Designing a minibinder against a Francisella helix-turn-helix protein

A leucine ringed by charged side chains was the most distinctive residue of this site, on a helix-turn-helix domain protein from Francisella. Beside it ran a hydrophobic surface of valines, isoleucines and more leucines. All structures here were computer models and all binding effects were predicted from their interfaces, not measured.

Target sequence: MSLEKLLSQQVVEIIQPIVDEYSTKLKSYDMRVNTILDLPITPKQIALVLNYKTNKSVDRLFELGKLKNISTNSTRMATVRDVLEFKDRLGK

Starting 66-residue minibinder: SSREVRFVRKIVERALREVTDPKEKSELASILKKIDSSNPDDAAEYLLELAGVLGPDEFKSVLSKV

In silico complex, binder last:
């Protein structure tokens, strides 16, 4: 199982409990939002957020220090939060 | 799974009701069209595309309302 498929399954695993509990009104919404924002995502996934065609442009962002690598393994990762904040800065 | 994709679809639909920028509306409609013709295993990727369209503040706002 590839690392990207495993990490995509992690995102689904976050969503699945939310779907299962949705009929319950929602004191856990703040926890859910922060859980999603704090997910580590891969260069391929970061490219989706940034609307880049290749993950090579994302690798360069890590090399230039534009995104903080939070990974403890060989695959660079950033949080969804940091990627969105980076994208928001670009739009200014 | 189809359940997770339906949840993401619900988020996109909520975003479409709330967003006023025509460019954002067009991009969200494109995501919705992809969801309707798609493989259910792509829920995470659609959520991330959605996050990229909305940006951090709108993404958080829409998630908290669904």
């Amino acid at each position: 199982m590839s690392l990207e498929k495993l990490l995509s399954q992690q995102v689904v695993e976050i969503i699945q409990p939310i779907v299962d509990e949705y009929s319950t009104k929602l004191k856990s919404y703040d926890m859910r939002v922060n859980t999603i924002l704090d997910l580590p995502i891969t260069p391929k996934q970061i490219a989706l957020v940034l609307n880049y065609k290749t993950n090579k442009s994302v690798d360069r962002l890590f090399e230039l220090g534009k995104l903080k690598n939070i990974s403890t393994n060989s695959t660079r990762m950033a949080t969804v939060r940091d990627v969105l904040e980076f994208k928001d800065r670009l739009g200014k | 799974s189809s359940r997770e994709v339906r949840f993401v679809r619900k988020i996109v639909e909520r975003a479409l009701r709330e967003v006023t920028d025509p460019k954002e509306k067009s991009e969200l409609a494109s995501i919705l069209k992809k969801i309707d013709s798609s493989n259910p295993d792509d829920a995470a990727e659609y959520l991330l595309e959605l996050a990229g369209v909305l940006g951090p503040d709108e993404f958080k706002s829409v998630l908290s309302k669904v």

The binder began with helices 1, 3 and 4 against the target. Each mutant was made from, and compared with, the best design up to that point, called the working design.

The first mutant changed binder glutamate 4 to leucine and leucine 47 to methionine. Glu4, in helix 1, had rested on target Val12, while Leu47, in helix 3, grazed target Val11, Ile15 and Ile36. The pair ranked far lower and was dropped. It could not be placed reliably on the target, so no contacts showed which change was responsible.

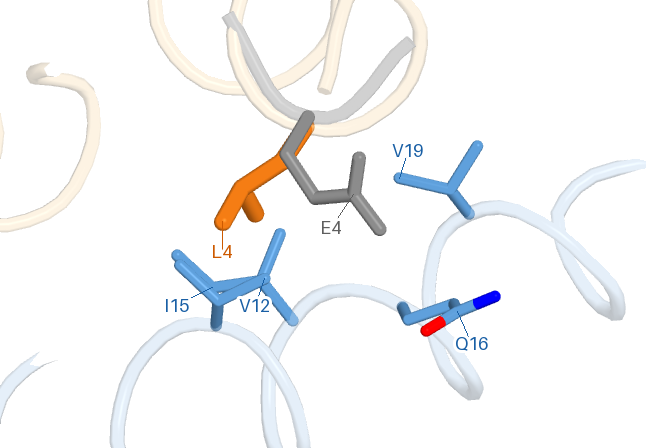
Glutamate 4 to leucine, overlaid on the earlier pose near target Val12, Ile15, Gln16 and Val19, with the old side chain gray, the new one orange and target residues blue. The close-ups each come from a single predicted structure, whose polar contacts are dashed; a bond that most other predictions lack is treated as absent in the text.

Next, binder glutamate 4 to alanine shortened the side chain lying on target Val12. This came out behind in the prediction. Ala4 only brushed that valine, suggesting that glutamate's longer stem had supplied useful packing, and Glu4 stayed.

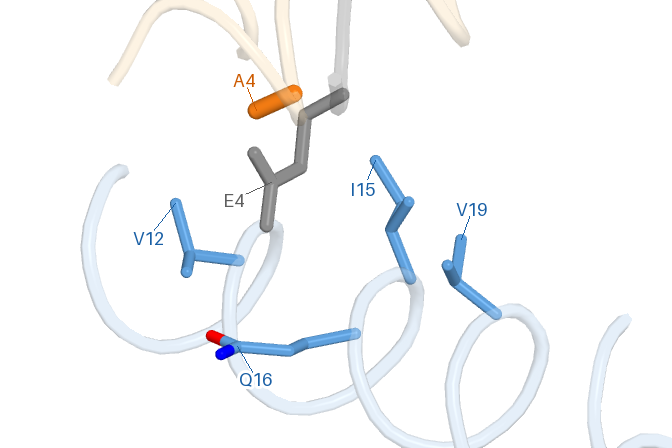
Glutamate 4 to alanine, with target Val12, Ile15, Gln16 and Val19.

Also in binder helix 1, phenylalanine 7 to aspartate came with lysine 10 to glutamate. Phe7 had lain against target Ile15, Ile18 and Val19, whereas Lys10 had no lasting contact. The modelled interface deteriorated sharply, leaving no dependable pose. Putting a carboxylate on a hydrophobic patch was the likely cost, although the changes were not separated.

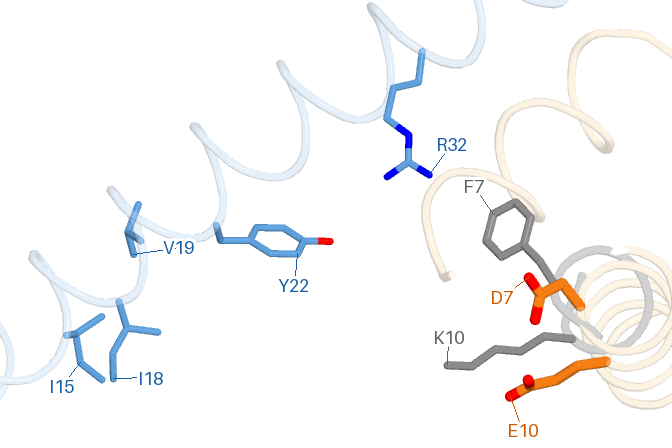
Phenylalanine 7 to aspartate and lysine 10 to glutamate, with target Ile15, Ile18, Val19, Tyr22 and Arg32.

Glutamate 49 to lysine reversed a charge in binder helix 3, at a position that skimmed target Leu48. The mutant ranked lower. Its placement was uncertain, and so faint an original contact did not explain the loss.

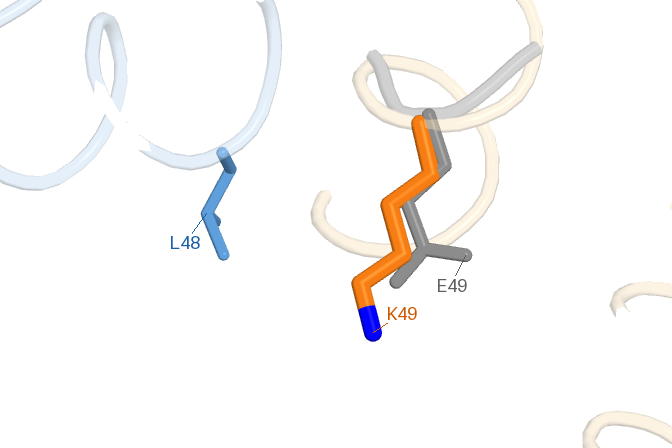
Glutamate 49 to lysine, beside target Leu48.

Proline 56 to lysine altered the start of binder helix 4, where the proline had sat against target Leu84 and Asp88. The modelled interface improved, and this became the working design. Lys56 kept the contact with Leu84 and formed a salt bridge with target Glu85. Elsewhere, binder Glu49 settled onto target Leu48, while binder Leu63 lost its backbone hydrogen bond to target Arg32. Lysine plausibly suited this spot because its carbon chain could cover the leucine while its charged tip reached an acidic neighbour.

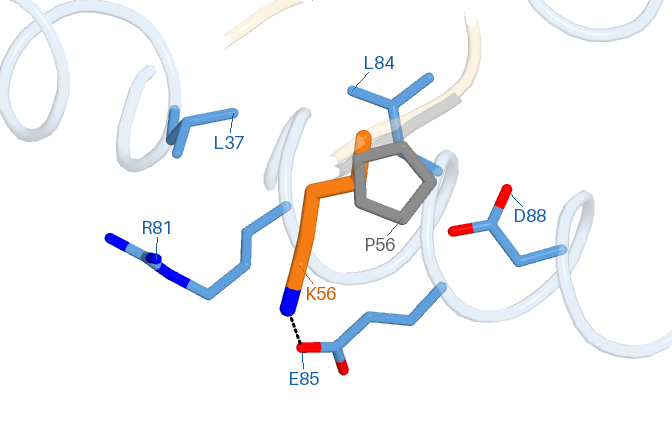
Proline 56 to lysine, with target Leu37, Arg81, Leu84, Glu85 and Asp88.

In binder helix 3, alanine 44 to threonine was paired with leucine 48 to isoleucine. Ala44 had touched target Val11, and binder Leu48 had nestled among target Ile41, Gln45 and Val49. This mutant came out far behind, with no trustworthy pose. Both new residues branch close to the backbone, which may have strained the helix or spoiled its fit, but neither could be blamed alone.

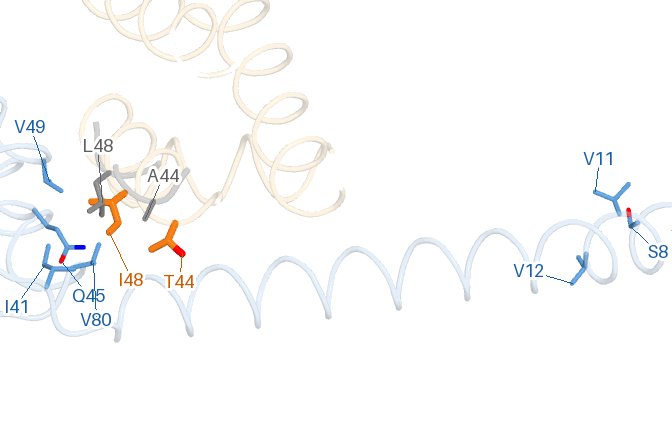
Leucine 48 to isoleucine and alanine 44 to threonine, with target residues including Val11, Ile41, Gln45 and Val49.

Serine 30 to aspartate fell in binder helix 2, at a position with no persistent target contact. The ranking was essentially unchanged. The aspartate found no partner either, and the serine stayed.

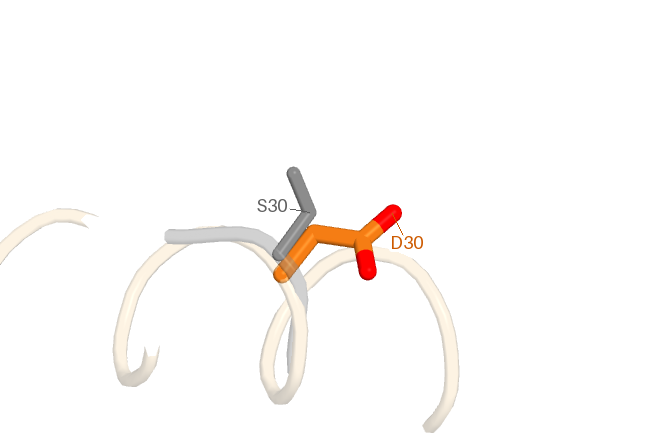
Serine 30 to aspartate, with no target residue near enough to draw.

Glutamate 49 to glutamine removed the charge from the binder side chain now resting on target Leu48. The prediction came out level, and the change was not kept. Gln49 held the same contact, and binder Phe7 picked up target Arg32. A negative charge therefore seemed unnecessary here, even though lysine had fared worse.

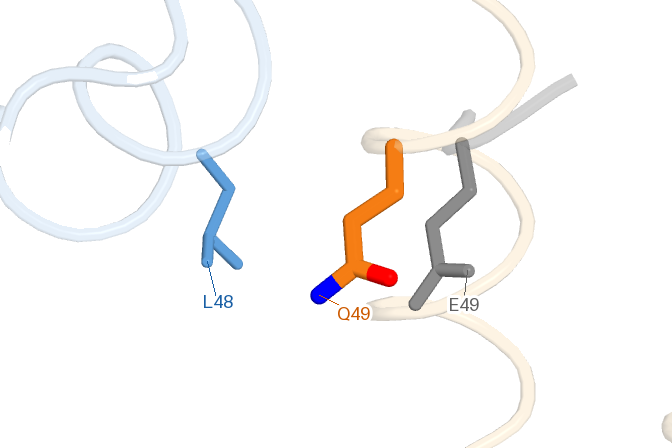
Glutamate 49 to glutamine, beside target Leu48.

Lysine 10 to glutamine neutralized a binder helix 1 residue that had no regular partner on the target. It ranked about the same and was set aside. Gln10 also stayed clear of the interface, and this tolerance hinted that the earlier paired loss had owed more to Phe7.

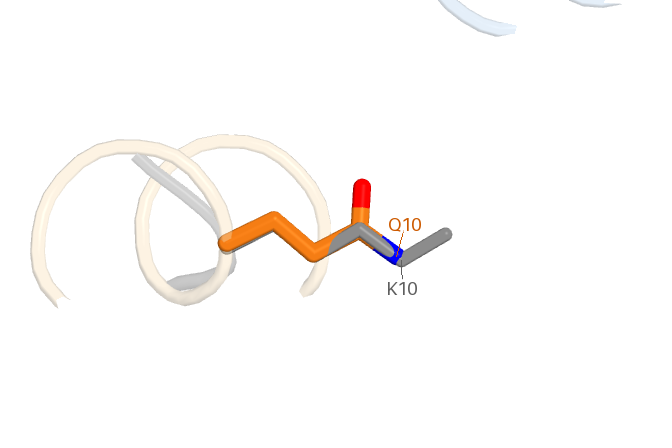
Lysine 10 to glutamine, with no target residue close enough to show.

Aspartate 57 to proline changed a residue early in binder helix 4 that made no sustained contact with the target. The mutant ranked far lower and had no reliable placement. Proline restricts the backbone and lacks an amide hydrogen, so it may have distorted the stretch that positioned binder Lys56 and Phe59.

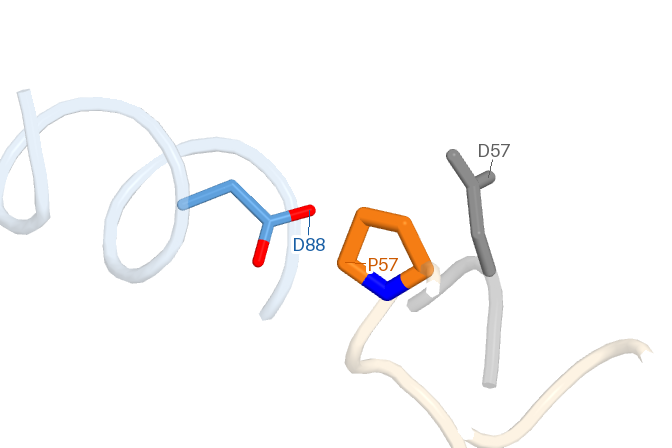
Aspartate 57 to proline, overlaid on the earlier pose near target Asp88.

Further along that helix, phenylalanine 59 to valine replaced a ring lying on target Ile36 and Leu37. The modelled interface deteriorated greatly, and no convincing pose emerged. Valine was probably too short to fill the same hydrophobic space, and it also favors helices less.

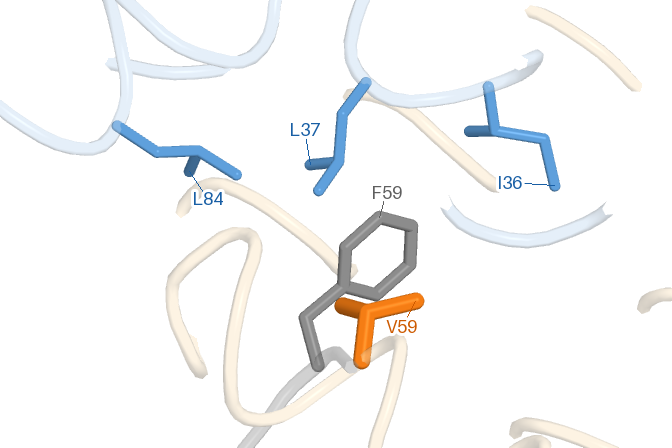
Phenylalanine 59 to valine, overlaid on the earlier pose with target Ile36, Leu37 and Leu84.

The next mutant combined binder alanine 44 to phenylalanine with serine 64 to arginine. Ala44 had contacted target Val11, and Ser64, late in helix 4, had just reached target Val33. The pair came out ahead and entered the working design. Phe44 lay against target Leu39, Ile41 and Gln45, and Arg64 made a salt bridge with target Asp30. Binder Glu45 also gained a hydrogen bond to target Gln45, and binder Phe7 met target Arg32. Broader hydrophobic coverage and the new charge pair could both have helped, and their shares remained unknown.

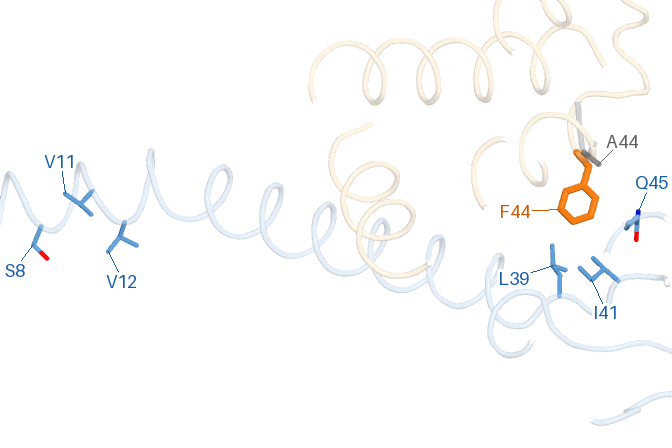
Alanine 44 to phenylalanine, with target residues including Val11, Leu39, Ile41 and Gln45.

Four binder changes then came together: phenylalanine 44 to isoleucine, glutamate 49 to leucine, lysine 56 to methionine and arginine 64 to leucine. Phe44 had covered target Leu39, Ile41 and Gln45, and Glu49 had touched target Leu48. Lys56 and Arg64 had formed salt bridges with target Glu85 and Asp30, respectively. The combination ranked lower and was discarded.

Ile44 only grazed target Leu39 and Gln45, and binder Glu45 lost its hydrogen bond. Leu49 stayed on target Leu48, Met56 spread over target Leu37, Arg81, Leu84 and Glu85, and Leu64 met target Val33. The added hydrophobic contact apparently failed to make up for the missing ring and polar pairings.

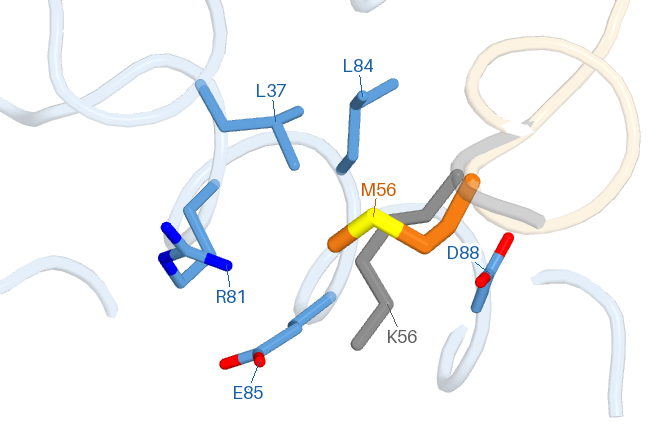
Lysine 56 to methionine, with target Leu37, Arg81, Leu84, Glu85 and Asp88.

Alanine 29 to glutamine lengthened a binder helix 2 side chain that did not engage the target. The prediction hardly moved, presumably because Gln29 was also out of reach, and alanine was retained.

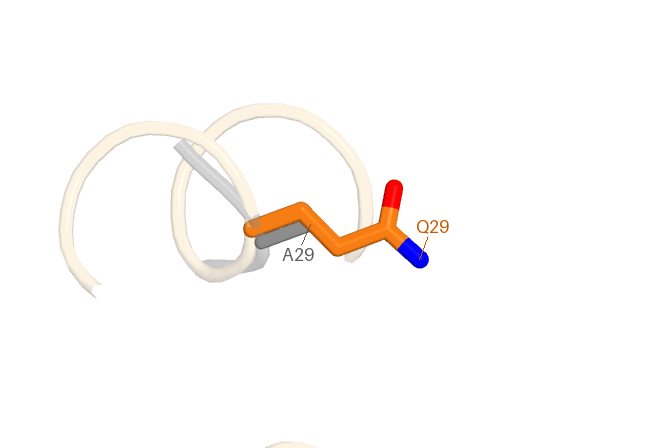
Alanine 29 to glutamine, with no target residue within drawing distance.

Lysine 60 to methionine changed a binder helix 4 residue that lay across target Val33 and Leu37, with its positive charge near target Arg81. The mutant ranked level with the working design and was not adopted. Met60 preserved the packing without the charge. Binder Lys56 gained a backbone hydrogen bond to target Asp88 but now approached Arg81 itself, so one repulsion may have replaced another.

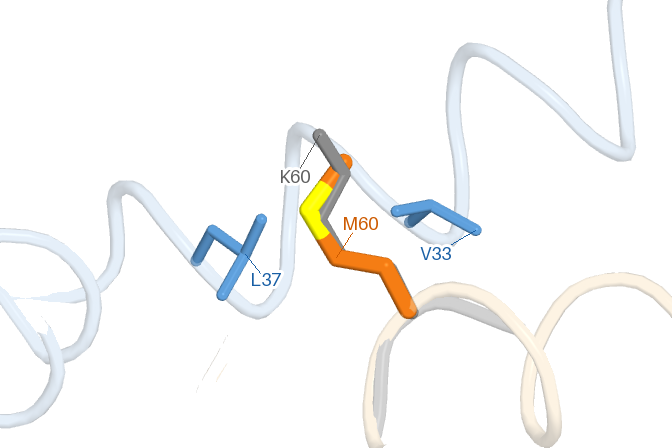
Lysine 60 to methionine, with target Val33 and Leu37.

Binder glycine 52 to phenylalanine was tried with phenylalanine 59 to histidine. Gly52, in helix 3, had made a backbone hydrogen bond to target Lys87, and Phe59 had fitted against target Ile36, Leu37 and Leu84. The pair fell far behind in the prediction and could not be positioned with confidence. Crowding at the former glycine, a more polar ring on the hydrophobic patch, or both could have been responsible.

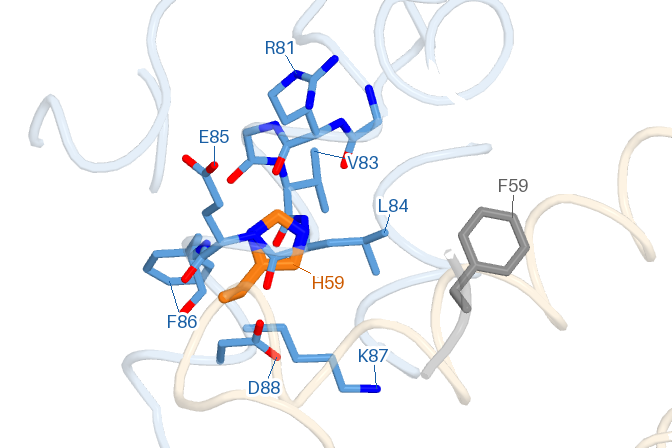
Phenylalanine 59 to histidine, overlaid on the earlier pose beside target Val80 through Asp88.

Another mutant changed binder valine 12 to alanine, glutamate 49 to glutamine, glutamate 58 to methionine and lysine 60 to glutamate. Binder Val12 in helix 1 and Glu58 in helix 4 had lacked stable target contacts. Glu49 had rested on target Leu48, and Lys60 on target Val33 and Leu37, near Arg81. The mutant ranked higher, and all four changes were carried forward.

Gln49 and Glu60 kept the old packing, while Ala12 and Met58 remained off the interface. Glutamate may have suited the surroundings of target Arg81 better than lysine, although merely removing the charge with methionine had not helped, and no single change could be credited. Binder Lys56 drew near Arg81 and lost its salt bridge with target Glu85, so the contacts explained the gain only in part.

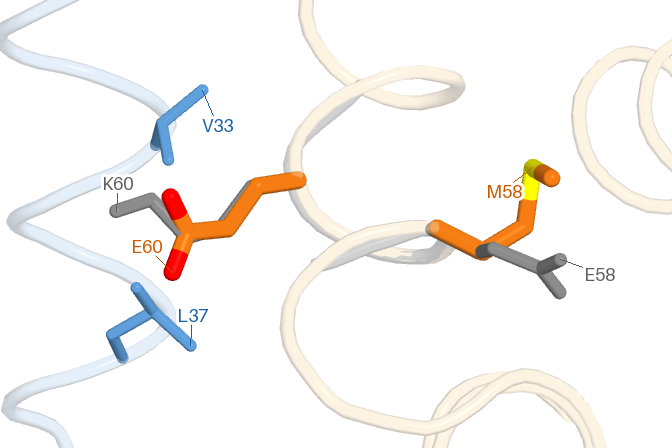
Lysine 60 to glutamate and glutamate 58 to methionine, with target Val33 and Leu37.

That mutant was the best design overall, ranking far higher than the start, with a confidently predicted interface. It carried Ala12, Phe44, Gln49, Lys56, Met58, Glu60 and Arg64 as its new residues.

Final sequence: SSREVRFVRKIAERALREVTDPKEKSELASILKKIDSSNPDDAFEYLLQLAGVLGKDMFESVLRKV

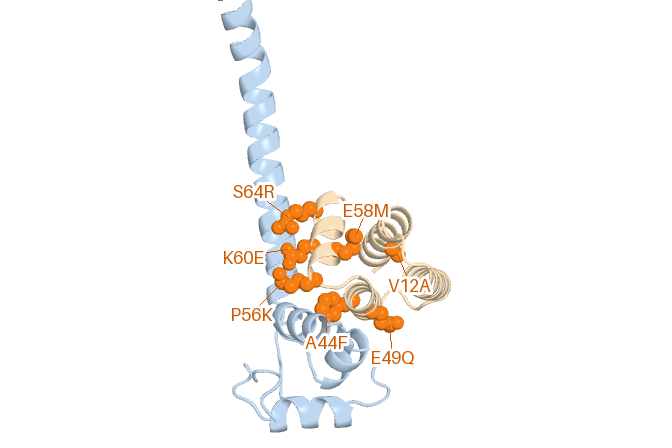
The whole final complex, with the target pale blue, the binder pale orange and side chains that differ from the start as orange spheres.

The predictions favored a binder whose helices 3 and 4 covered the target's hydrophobic surface with large nonpolar side chains. In helix 3, that meant Phe44 and Leu48 over target Leu39, Ile41, Gln45 and Val49. In helix 4, it meant Phe59 on target Ile36, Leu37 and Leu84, with Leu63 on target Val33 and Ile36. Small residues sat between them, Ala51 against target Leu84 and Gly52 bonded through the backbone to target Lys87.

Around that core, the favored designs had long polar side chains: Lys56 by target Leu84 and Glu85, Arg64 paired with target Asp30, and Glu45 bonded to target Gln45. Binder position 49 accepted glutamate or glutamine, and position 60 kept its packing with lysine, methionine or glutamate. As single changes in the binder, the predictions disfavored alanine at 4, lysine at 49, proline at 57 and valine at 59. With less certainty, because they came in combinations, they also argued against aspartate at 7, branching near the backbone at 44 and 48, bulk at 52, histidine at 59, and nonpolar replacements for the charges at 56 and 64.